# Nanobody edits against glutathione synthetase

The target is glutathione synthetase from Gammaproteobacteria, possibly just one domain of it.

Target sequence: MIKLGIVMDPISSINIKKDTSFAMLQEAQKRGYELHYMEMNDLYLHTGEARARTQTLSVQADKEHWYDFHGEQDIALHDLDVILMRKDPPFDTEYIYATYILERAEVKGTLIVNKPQSLRDCNEKLFTAWFPDLTPSTLVSRQC

Starting nanobody, numbered sequentially along the chain: EVQLVESGGGLVQAGGSLRLSCVASGISISNNLMAWYRQPPGNERDWVATILKSKTAYADSVKGRFTVSRDNAKNTLYLQMNSLEPEDTATYYCWDLQNSIWGQGTLVTVSS

The predicted pose of the binder on its target:
Amino acid sequence: MIKLGIVMDPISSINIKKDTSFAMLQEAQKRGYELHYMEMNDLYLHTGEARARTQTLSVQADKEHWYDFHGEQDIALHDLDVILMRKDPPFDTEYIYATYILERAEVKGTLIVNKPQSLRDCNEKLFTAWFPDLTPSTLVSRQC
Amino acid sequence: EVQLVESGGGLVQAGGSLRLSCVASGISISNNLMAWYRQPPGNERDWVATILKSKTAYADSVKGRFTVSRDNAKNTLYLQMNSLEPEDTATYYCWDLQNSIWGQGTLVTVSS
């Protein structure tokens, strides 16, 4: 089973009709991926290892109840197969540290979308959509 | 420069089989998330299968009939399609997540 992590703003605060991260979560769940939810402050380093406190997540298209958590765990980020970085800039110090934490997982084989250096550089050519069939033109919508 | 090239499409009778290939150049695909998509005539592009290392996932419509695999030595992604049905008629594309690129597609036509 593919384990997909997501770093995002609080899921309790999103508008599910307009949120592209929610659309990505719905599609990932439909494909049978295991969803691991985390926020920026859940990421940390311990003795050089990138780790996070995650929630196992499910989602549904219900504007009154669009998500559920199914357990909290503290994991090494390299145990995840893919991590979506969906926290929008600004580029504050916390955001920059998060990209470096994610990079330590990347060197151990975790796929980070987008690459941590691309997140820091805000290069439009390096932004990608995890699910390109949803909106091909949105590849450029994740600009700085 | 990174490039994906699909081949192996063609005309096949219902119940037949085809193997599609996607040859990558300019990158190694061994650790990338790779996927197959298909676009039926006049329709939107649909997800078919995903492979990441040894892990795979399939759309319900193809599960048990299609198998995604890769040959790291040849830097090639495969889609083995068995028990083909007319509704499998589409242009098939490979997709590389890390580089956000499509191949140009290979047409599969399944006649009844």
């Amino acid at each position: 089973m593919i384990k997909l992590g997501i770093v995002m703003d609080p899921i309790s605060s999103i508008n599910i009709k307009k949120d592209t991260s929610f659309a990505m979560l719905q599609e990932a769940q439909k494909r049978g991926y295991e969803l691991h939810y985390m926020e920026m402050n859940d990421l940390y380093l311990h003795t050089g290892e990138a780790r996070a406190r995650t929630q196992t997540l499910s989602v549904q298209a219900d504007k009154e109840h669009w998500y559920d958590f199914h357990g909290e765990q503290d994991i090494a980020l390299h145990d995840l197969d893919v991590i979506l970085m969906r926290k929008d800039p600004p580029f504050d110090t916390e955001y920059i540290y998060a990209t470096y934490i994610l990079e330590r997982a990347e060197v151990k084989g975790t796929l980070i979308v987008n690459k941590p250096q691309s997140l820091r550089d805000c290069n439009e050519k390096l932004f990608t959509a995890w699910f390109p069939d949803l909106t091909p033109s949105t590849l450029v919508s994740r600009q700085c | 420069e990174v490039q994906l090239v699909e081949s192996g499409g063609g005309l096949v009778q219902a119940g037949g089989s085809l193997r599609l290939s996607c040859v990558a150049s300019g990158i190694s695909i061994s650790n990338n998330l790779m996927a197959w998509y298909r676009q039926p005539p006049g329709n939107e592009r649909d997800w078919v299968a995903t492979i990441l290392k040894s892990k795979t996932a399939y759309a319900d419509s193809v599960k048990g009939r299609f198998t995604v695999s890769r040959d790291n030595a040849k830097n090639t992604l495969y889609l083995q399609m068995n028990s083909l049905e007319p509704e499998d008629t589409a242009t098939y594309y490979c997709w590389d997540l890390q580089n956000s690129i499509w191949g140009q597609g290979t047409l599969v036509t399944v006649s009844s």

All structures and binding effects here are inferred by computation, and none has been observed experimentally.

## CDR1 and its surroundings

My guess is that L33F, in CDR1, strengthens binding. The leucine packs only against target W130, while phenylalanine also reaches target Y33, V82 and L111, and binder L97 picks up L111 too. The larger ring probably fills a hydrophobic patch that leucine leaves partly uncovered. This design becomes the incumbent, the best so far and the base for further edits.

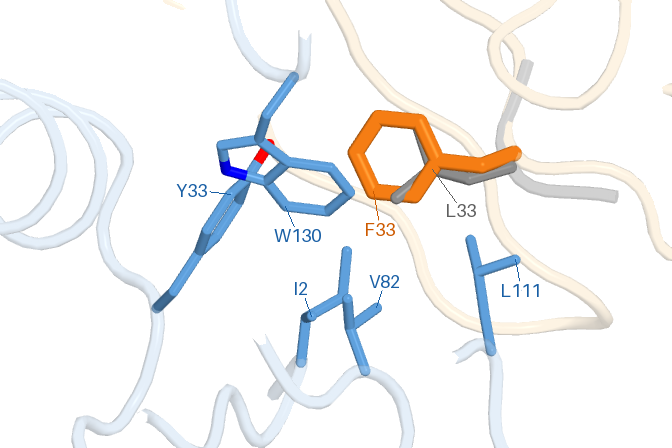
L33F near target Y33, V82, L111 and W130, with the old side chain gray, the new one orange and target residues blue. Only one of the repeated predictions is pictured each time, with dashes for its possible hydrogen bonds; some don't hold up in repeat predictions, and the text doesn't count them.

F33L/A57M against the target: predicted to be strongly unfavorable. The pose shifts, and the restored leucine keeps only target Y33. In CDR2, where A57 hardly reached the target, methionine meets target I2, G32 and Y33, but binder L97 and Q98 both lose target L111. Giving up the ring is a likely cost, although this pair doesn't separate it from the methionine's effect.

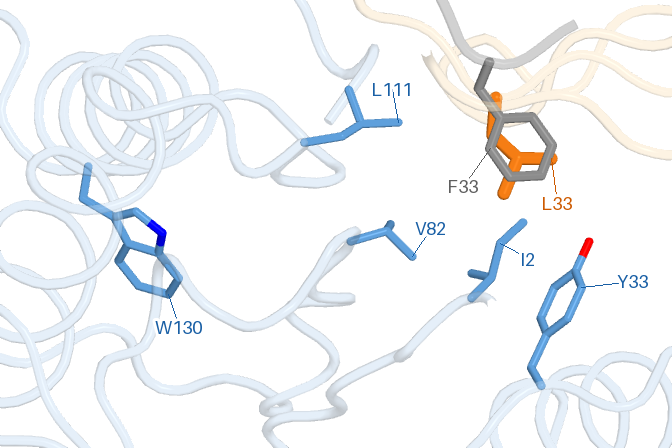
F33L with target I2, Y33, V82, L111 and W130.

## CDR2 around target D81

The predicted binding change for L52M is a large decrease. L52 rests against target D81, and with methionine there is no reliable pose to inspect. A longer side chain may be hard to fit beside the aspartate.

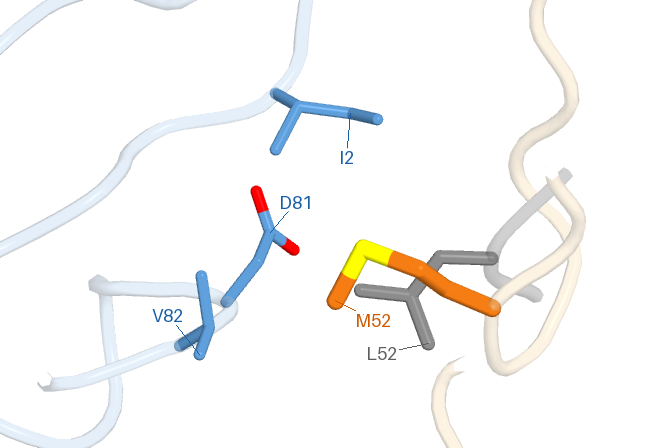
L52M beside target I2, D81 and V82.

I expect K55F to weaken binding sharply. This CDR2 lysine forms a salt bridge with target D81, hydrogen-bonds to the backbone of target M1 and lies against target I2. The variant has no dependable pose. Phenylalanine offers neither a charge nor a side-chain donor, so it plausibly leaves the D81 carboxylate short of a partner.

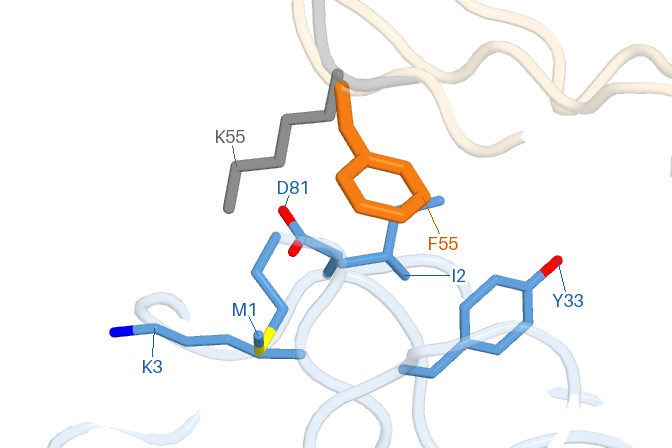
K55F, laid onto the earlier design's pose, near target M1, I2 and D81.

L52S/K53R comes out favorable in the prediction. Serine keeps leucine's contact with target D81 and adds a hydrogen bond to it. K53 only grazed target G109, whereas arginine hydrogen-bonds to target T110 and the backbone of target H78. Binder F33 gains target I2 and D81 and binder T50 gains I2, while binder K55 loses its bond to the M1 backbone.

A small hydroxyl suits a carboxylate, and arginine has the reach and donors to bridge two sites. Either edit or both could account for the gain, and the pair is carried forward in the new incumbent.

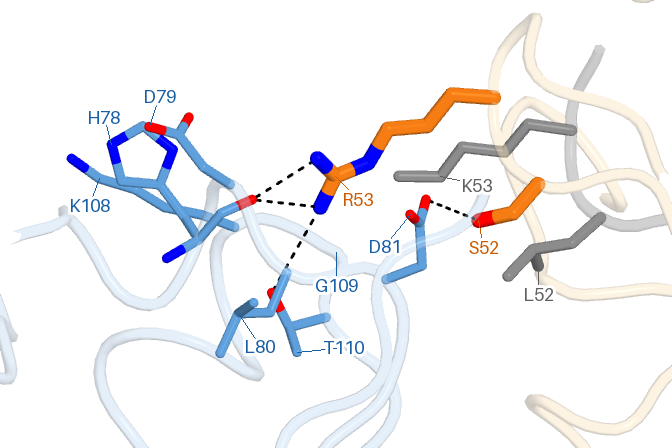
L52S/K53R with target H78, D81, G109 and T110.

For R53P, the computed change in binding is a steep drop. Both arginine hydrogen bonds disappear, and proline makes no lasting contact. The pose shifts and binder F33 loses target I2, Y33 and V82, although binder K55 regains the M1 backbone. Proline's restricted backbone may distort the loop on top of removing the donors.

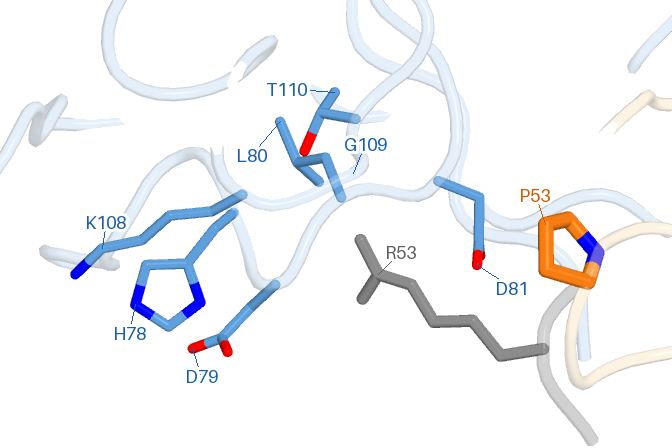
R53P near target H78, G109 and T110.

## Across the three CDRs

My prediction is that F33L/Q98L weakens binding greatly. F33 touches target I2, Y33, D81, V82, L111 and W130, and leucine retains only V82. In CDR3, the incumbent's Q98 hydrogen-bonds to the backbone of target G109 and uses its own backbone to bond to target K115. L98 loses both bonds and keeps just the packing against target L111. With both packing and polar contacts gone, I can't divide the blame.

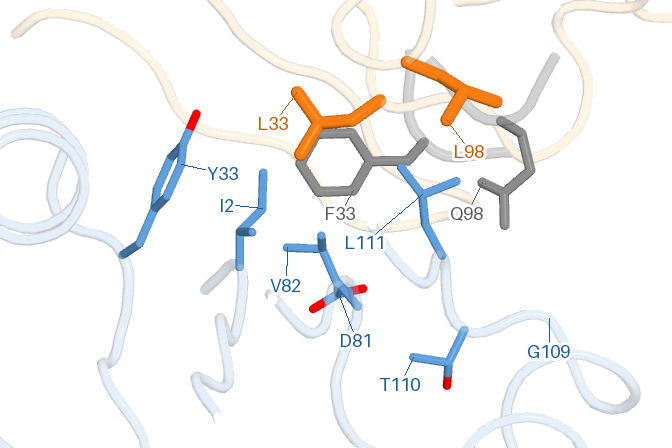
F33L/Q98L with target Y33, V82, G109 and L111.

A57P at this interface: very unfavorable, as modelled. The incumbent's alanine sits against target Y33, and the proline variant yields no trustworthy pose. Proline has no backbone NH, so it may disrupt the local structure of CDR2.

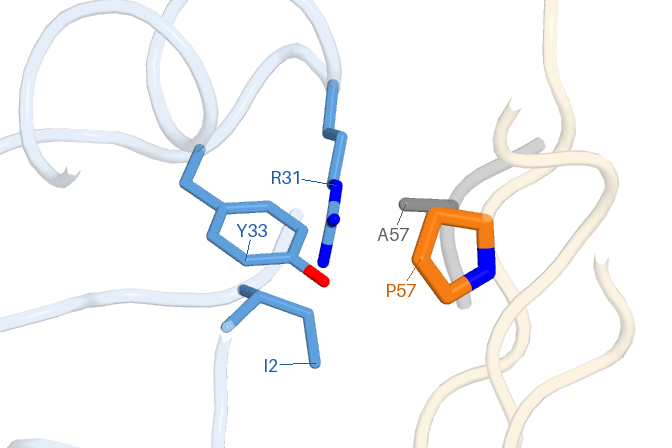
A57P near target I2, R31 and Y33.

Expected binding change for R53G: a decrease. Glycine cannot replace the bonds to target H78 and T110, and binder Q98 also loses its bond to the G109 backbone. The penalty is milder than with proline, which suggests that arginine's contacts matter and that an ill-fitting replacement adds a cost of its own.

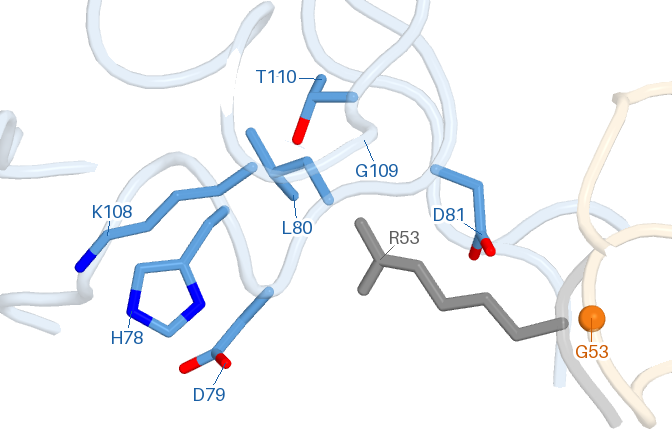
R53G near target H78, G109 and T110.

My guess is that S52G/R53T weakens binding substantially. Neither new residue holds a steady contact, so their bonds to target D81, H78 and T110 all go. Binder F33 loses target Y33 and V82, and binder T50 loses its packing on Y33. Bonds appear from binder K55 and W95 to the backbones of target M1 and A129, respectively, but apparently don't compensate. Glycine lacks serine's hydroxyl, and threonine is probably too short to stand in for arginine.

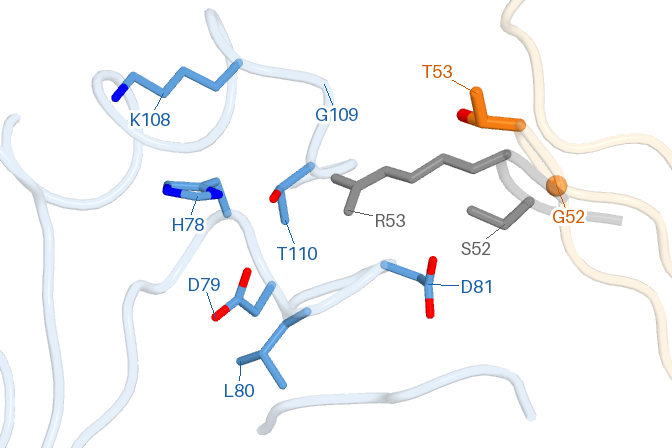
S52G/R53T with target H78, D81 and T110.

R53F is predicted to be highly unfavorable against this target. No credible pose emerges. The ring is large but cannot donate arginine's hydrogen bonds to target H78 and T110, so size alone doesn't seem to be what this position needs.

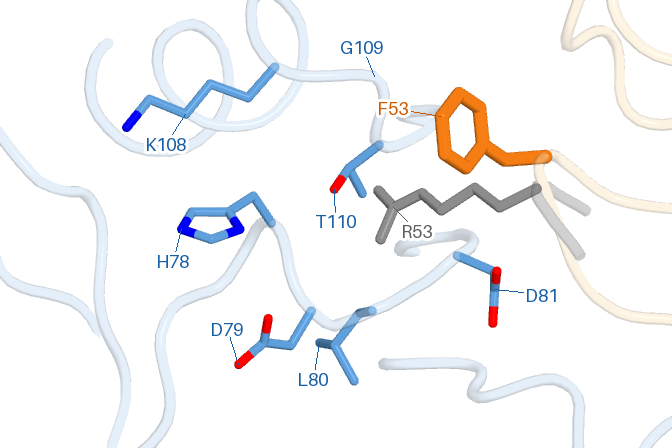
R53F near target H78, G109 and T110.

The modelled binding change for K55F/L97V is a large decrease. In the incumbent, K55 supplies the salt bridge to target D81, and L97 in CDR3 lies against target L111 and W130. The variant's pose is too uncertain to interpret. K55F alone did similar damage in an earlier design, so this says little about valine.

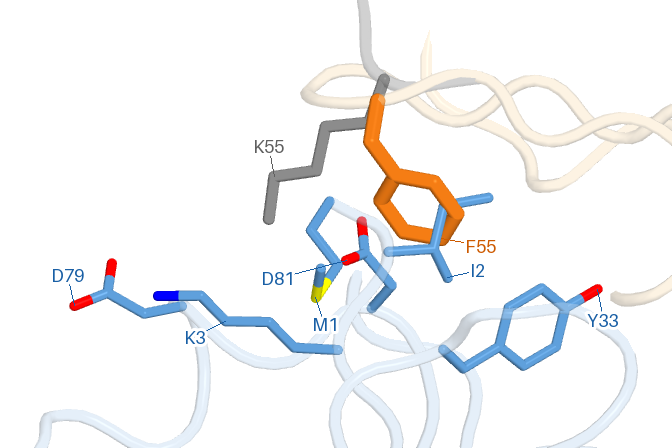
K55F, laid onto the earlier design's pose, with target M1, I2 and D81.

## CDR2 facing target Y33 and H78

I expect T50V to weaken binding a great deal. Valine is nearly the same shape as threonine and still packs against target I2 and Y33, but it cannot make the hydrogen bond to that tyrosine. Binder F33 and A57 lose contact with the tyrosine as well. I infer that the T50 hydroxyl helps position target Y33 for its other partners.

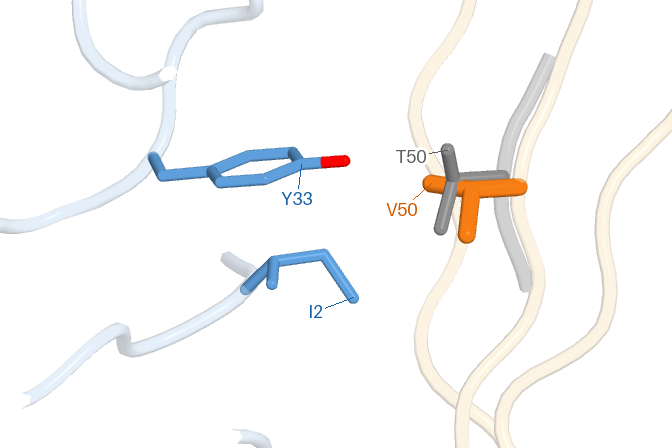
T50V beside target I2 and Y33.

R53H against the target: strongly unfavorable in the model. Histidine makes no persistent contact, the bonds to target H78 and T110 vanish, and binder Q98 again loses the G109 backbone. Histidine can donate hydrogen bonds, but it is shorter than arginine and usually neutral, so it probably can't span this site. The contacts don't explain why it fares worse than glycine.

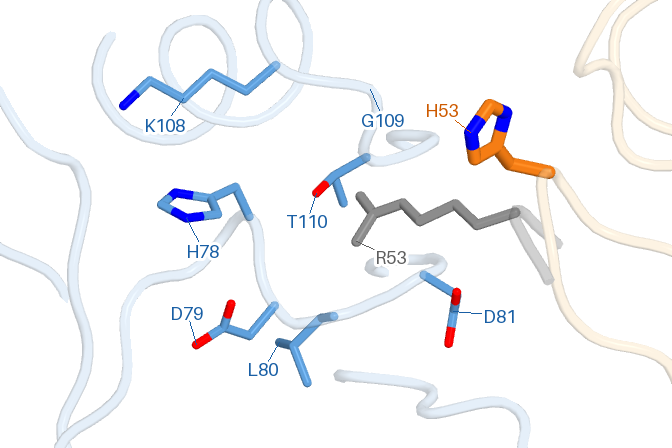
R53H near target H78, G109 and T110.

For T50Y, the predicted change in binding is a severe decrease, with no convincing pose. Tyrosine keeps a hydroxyl but places it at the end of a bulky ring, probably too far out for threonine's spot against target I2 and Y33. Together with T50V, this suggests the position needs both a hydroxyl and a small side chain.

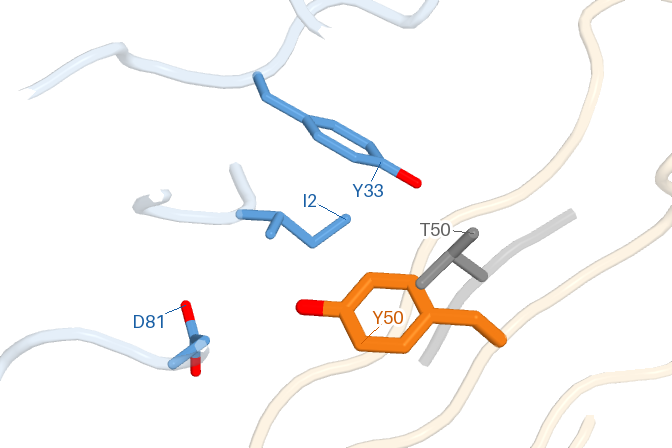
T50Y with target I2, Y33 and D81.

## CDR3 and the neighboring loops

My guess is that L97G strengthens binding. Leucine packs against target L111 and W130, while glycine only brushes L111, so the contacts don't account for the gain. Glycine may give CDR3 useful backbone freedom, or relieve crowding beside binder F33, which touches the same two residues. This design becomes the incumbent.

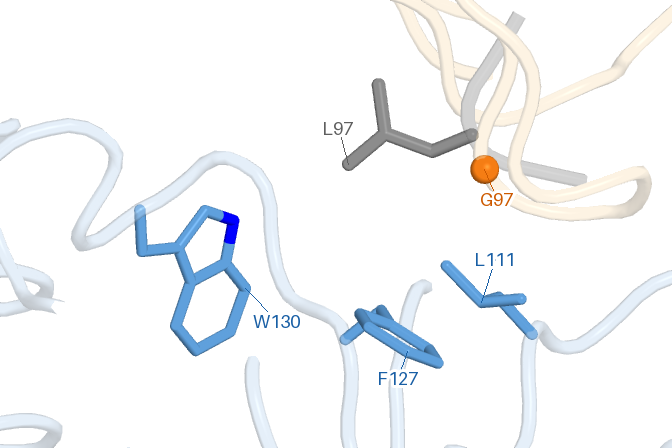
L97G near target L111, F127 and W130.

T56S, in CDR2, has essentially no predicted effect. Both threonine and serine make only marginal contact with target I2, so the methyl group seems to contribute little. The incumbent keeps T56.

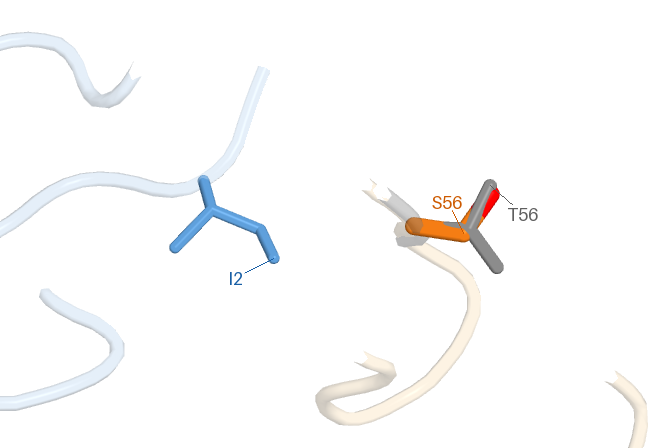
T56S beside target I2.

The computed binding change for F33I is a decrease. Isoleucine retains target D81, V82, L111 and W130 but loses I2 and Y33, and the pose shifts. Binder Y37 gains target D133, binder S52 gains target I2, and binder R53 bonds to the backbone of target L80. However, binder Q98 loses its hydrogen bonds to target G109 and K115. A branched aliphatic side chain apparently cannot cover the patch as broadly as the ring does.

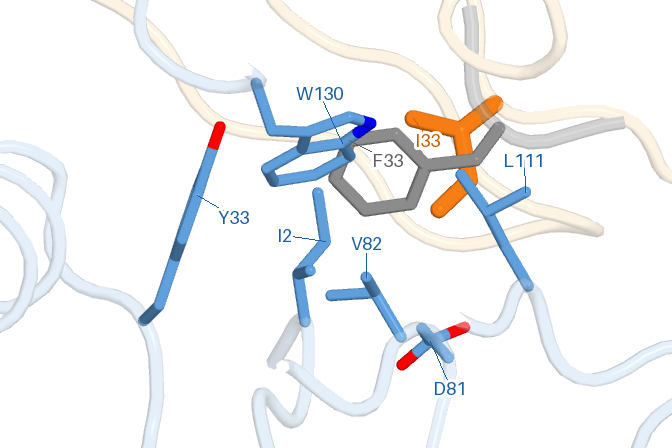
F33I with target I2, Y33, V82, L111 and W130.

## The interface as a whole

The best design overall carries L33F/L52S/K53R/L97G. It is predicted to bind far better than the starting nanobody, and its interface is modelled with confidence.

Final sequence: EVQLVESGGGLVQAGGSLRLSCVASGISISNNFMAWYRQPPGNERDWVATISRSKTAYADSVKGRFTVSRDNAKNTLYLQMNSLEPEDTATYYCWDGQNSIWGQGTLVTVSS

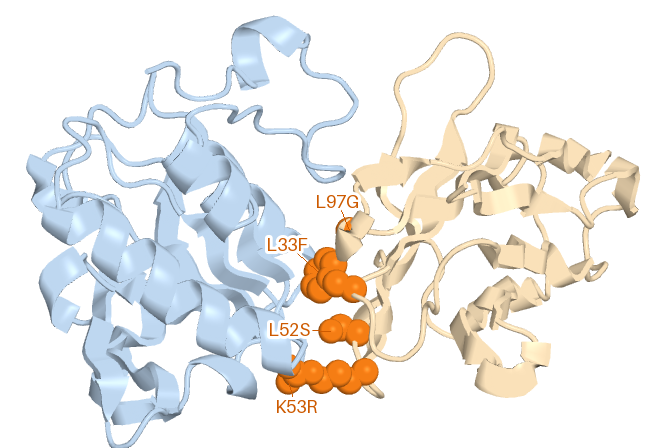
The whole final complex, with the target pale blue, the binder pale orange and side chains that differ from the start as orange spheres.

The predictions favor an aromatic ring at binder position 33, spanning the hydrophobic surface of target I2, Y33, V82, L111 and W130. Leucine and isoleucine both cover less of it.

In CDR2, they favor polar side chains of the right length. Binder T50 hydrogen-bonds to target Y33, and binder S52 and K55 give target D81 a hydrogen bond and a salt bridge. Binder R53 reaches the backbone of target H78, although its bond to target T110 is absent from the final model. Avoid valine or tyrosine at 50, methionine at 52, phenylalanine at 55 and proline at 57. At 53, proline, glycine, phenylalanine and histidine all fall short of arginine, while 56 accepts either threonine or serine.

In CDR3, the predictions prefer glycine to leucine at 97, and binder Q98 holds target G109, L111 and K115, though it was never edited alone. Framework residues Y37, R45, W47 and W102, together with CDR3's W95, cover target R31, A129, W130 and P132, and alternatives there are untested. Overall, the modelled target rewards one broad aromatic contact surrounded by well-placed hydrogen bonds, and swapping those polar groups for hydrophobic ones is consistently disfavored.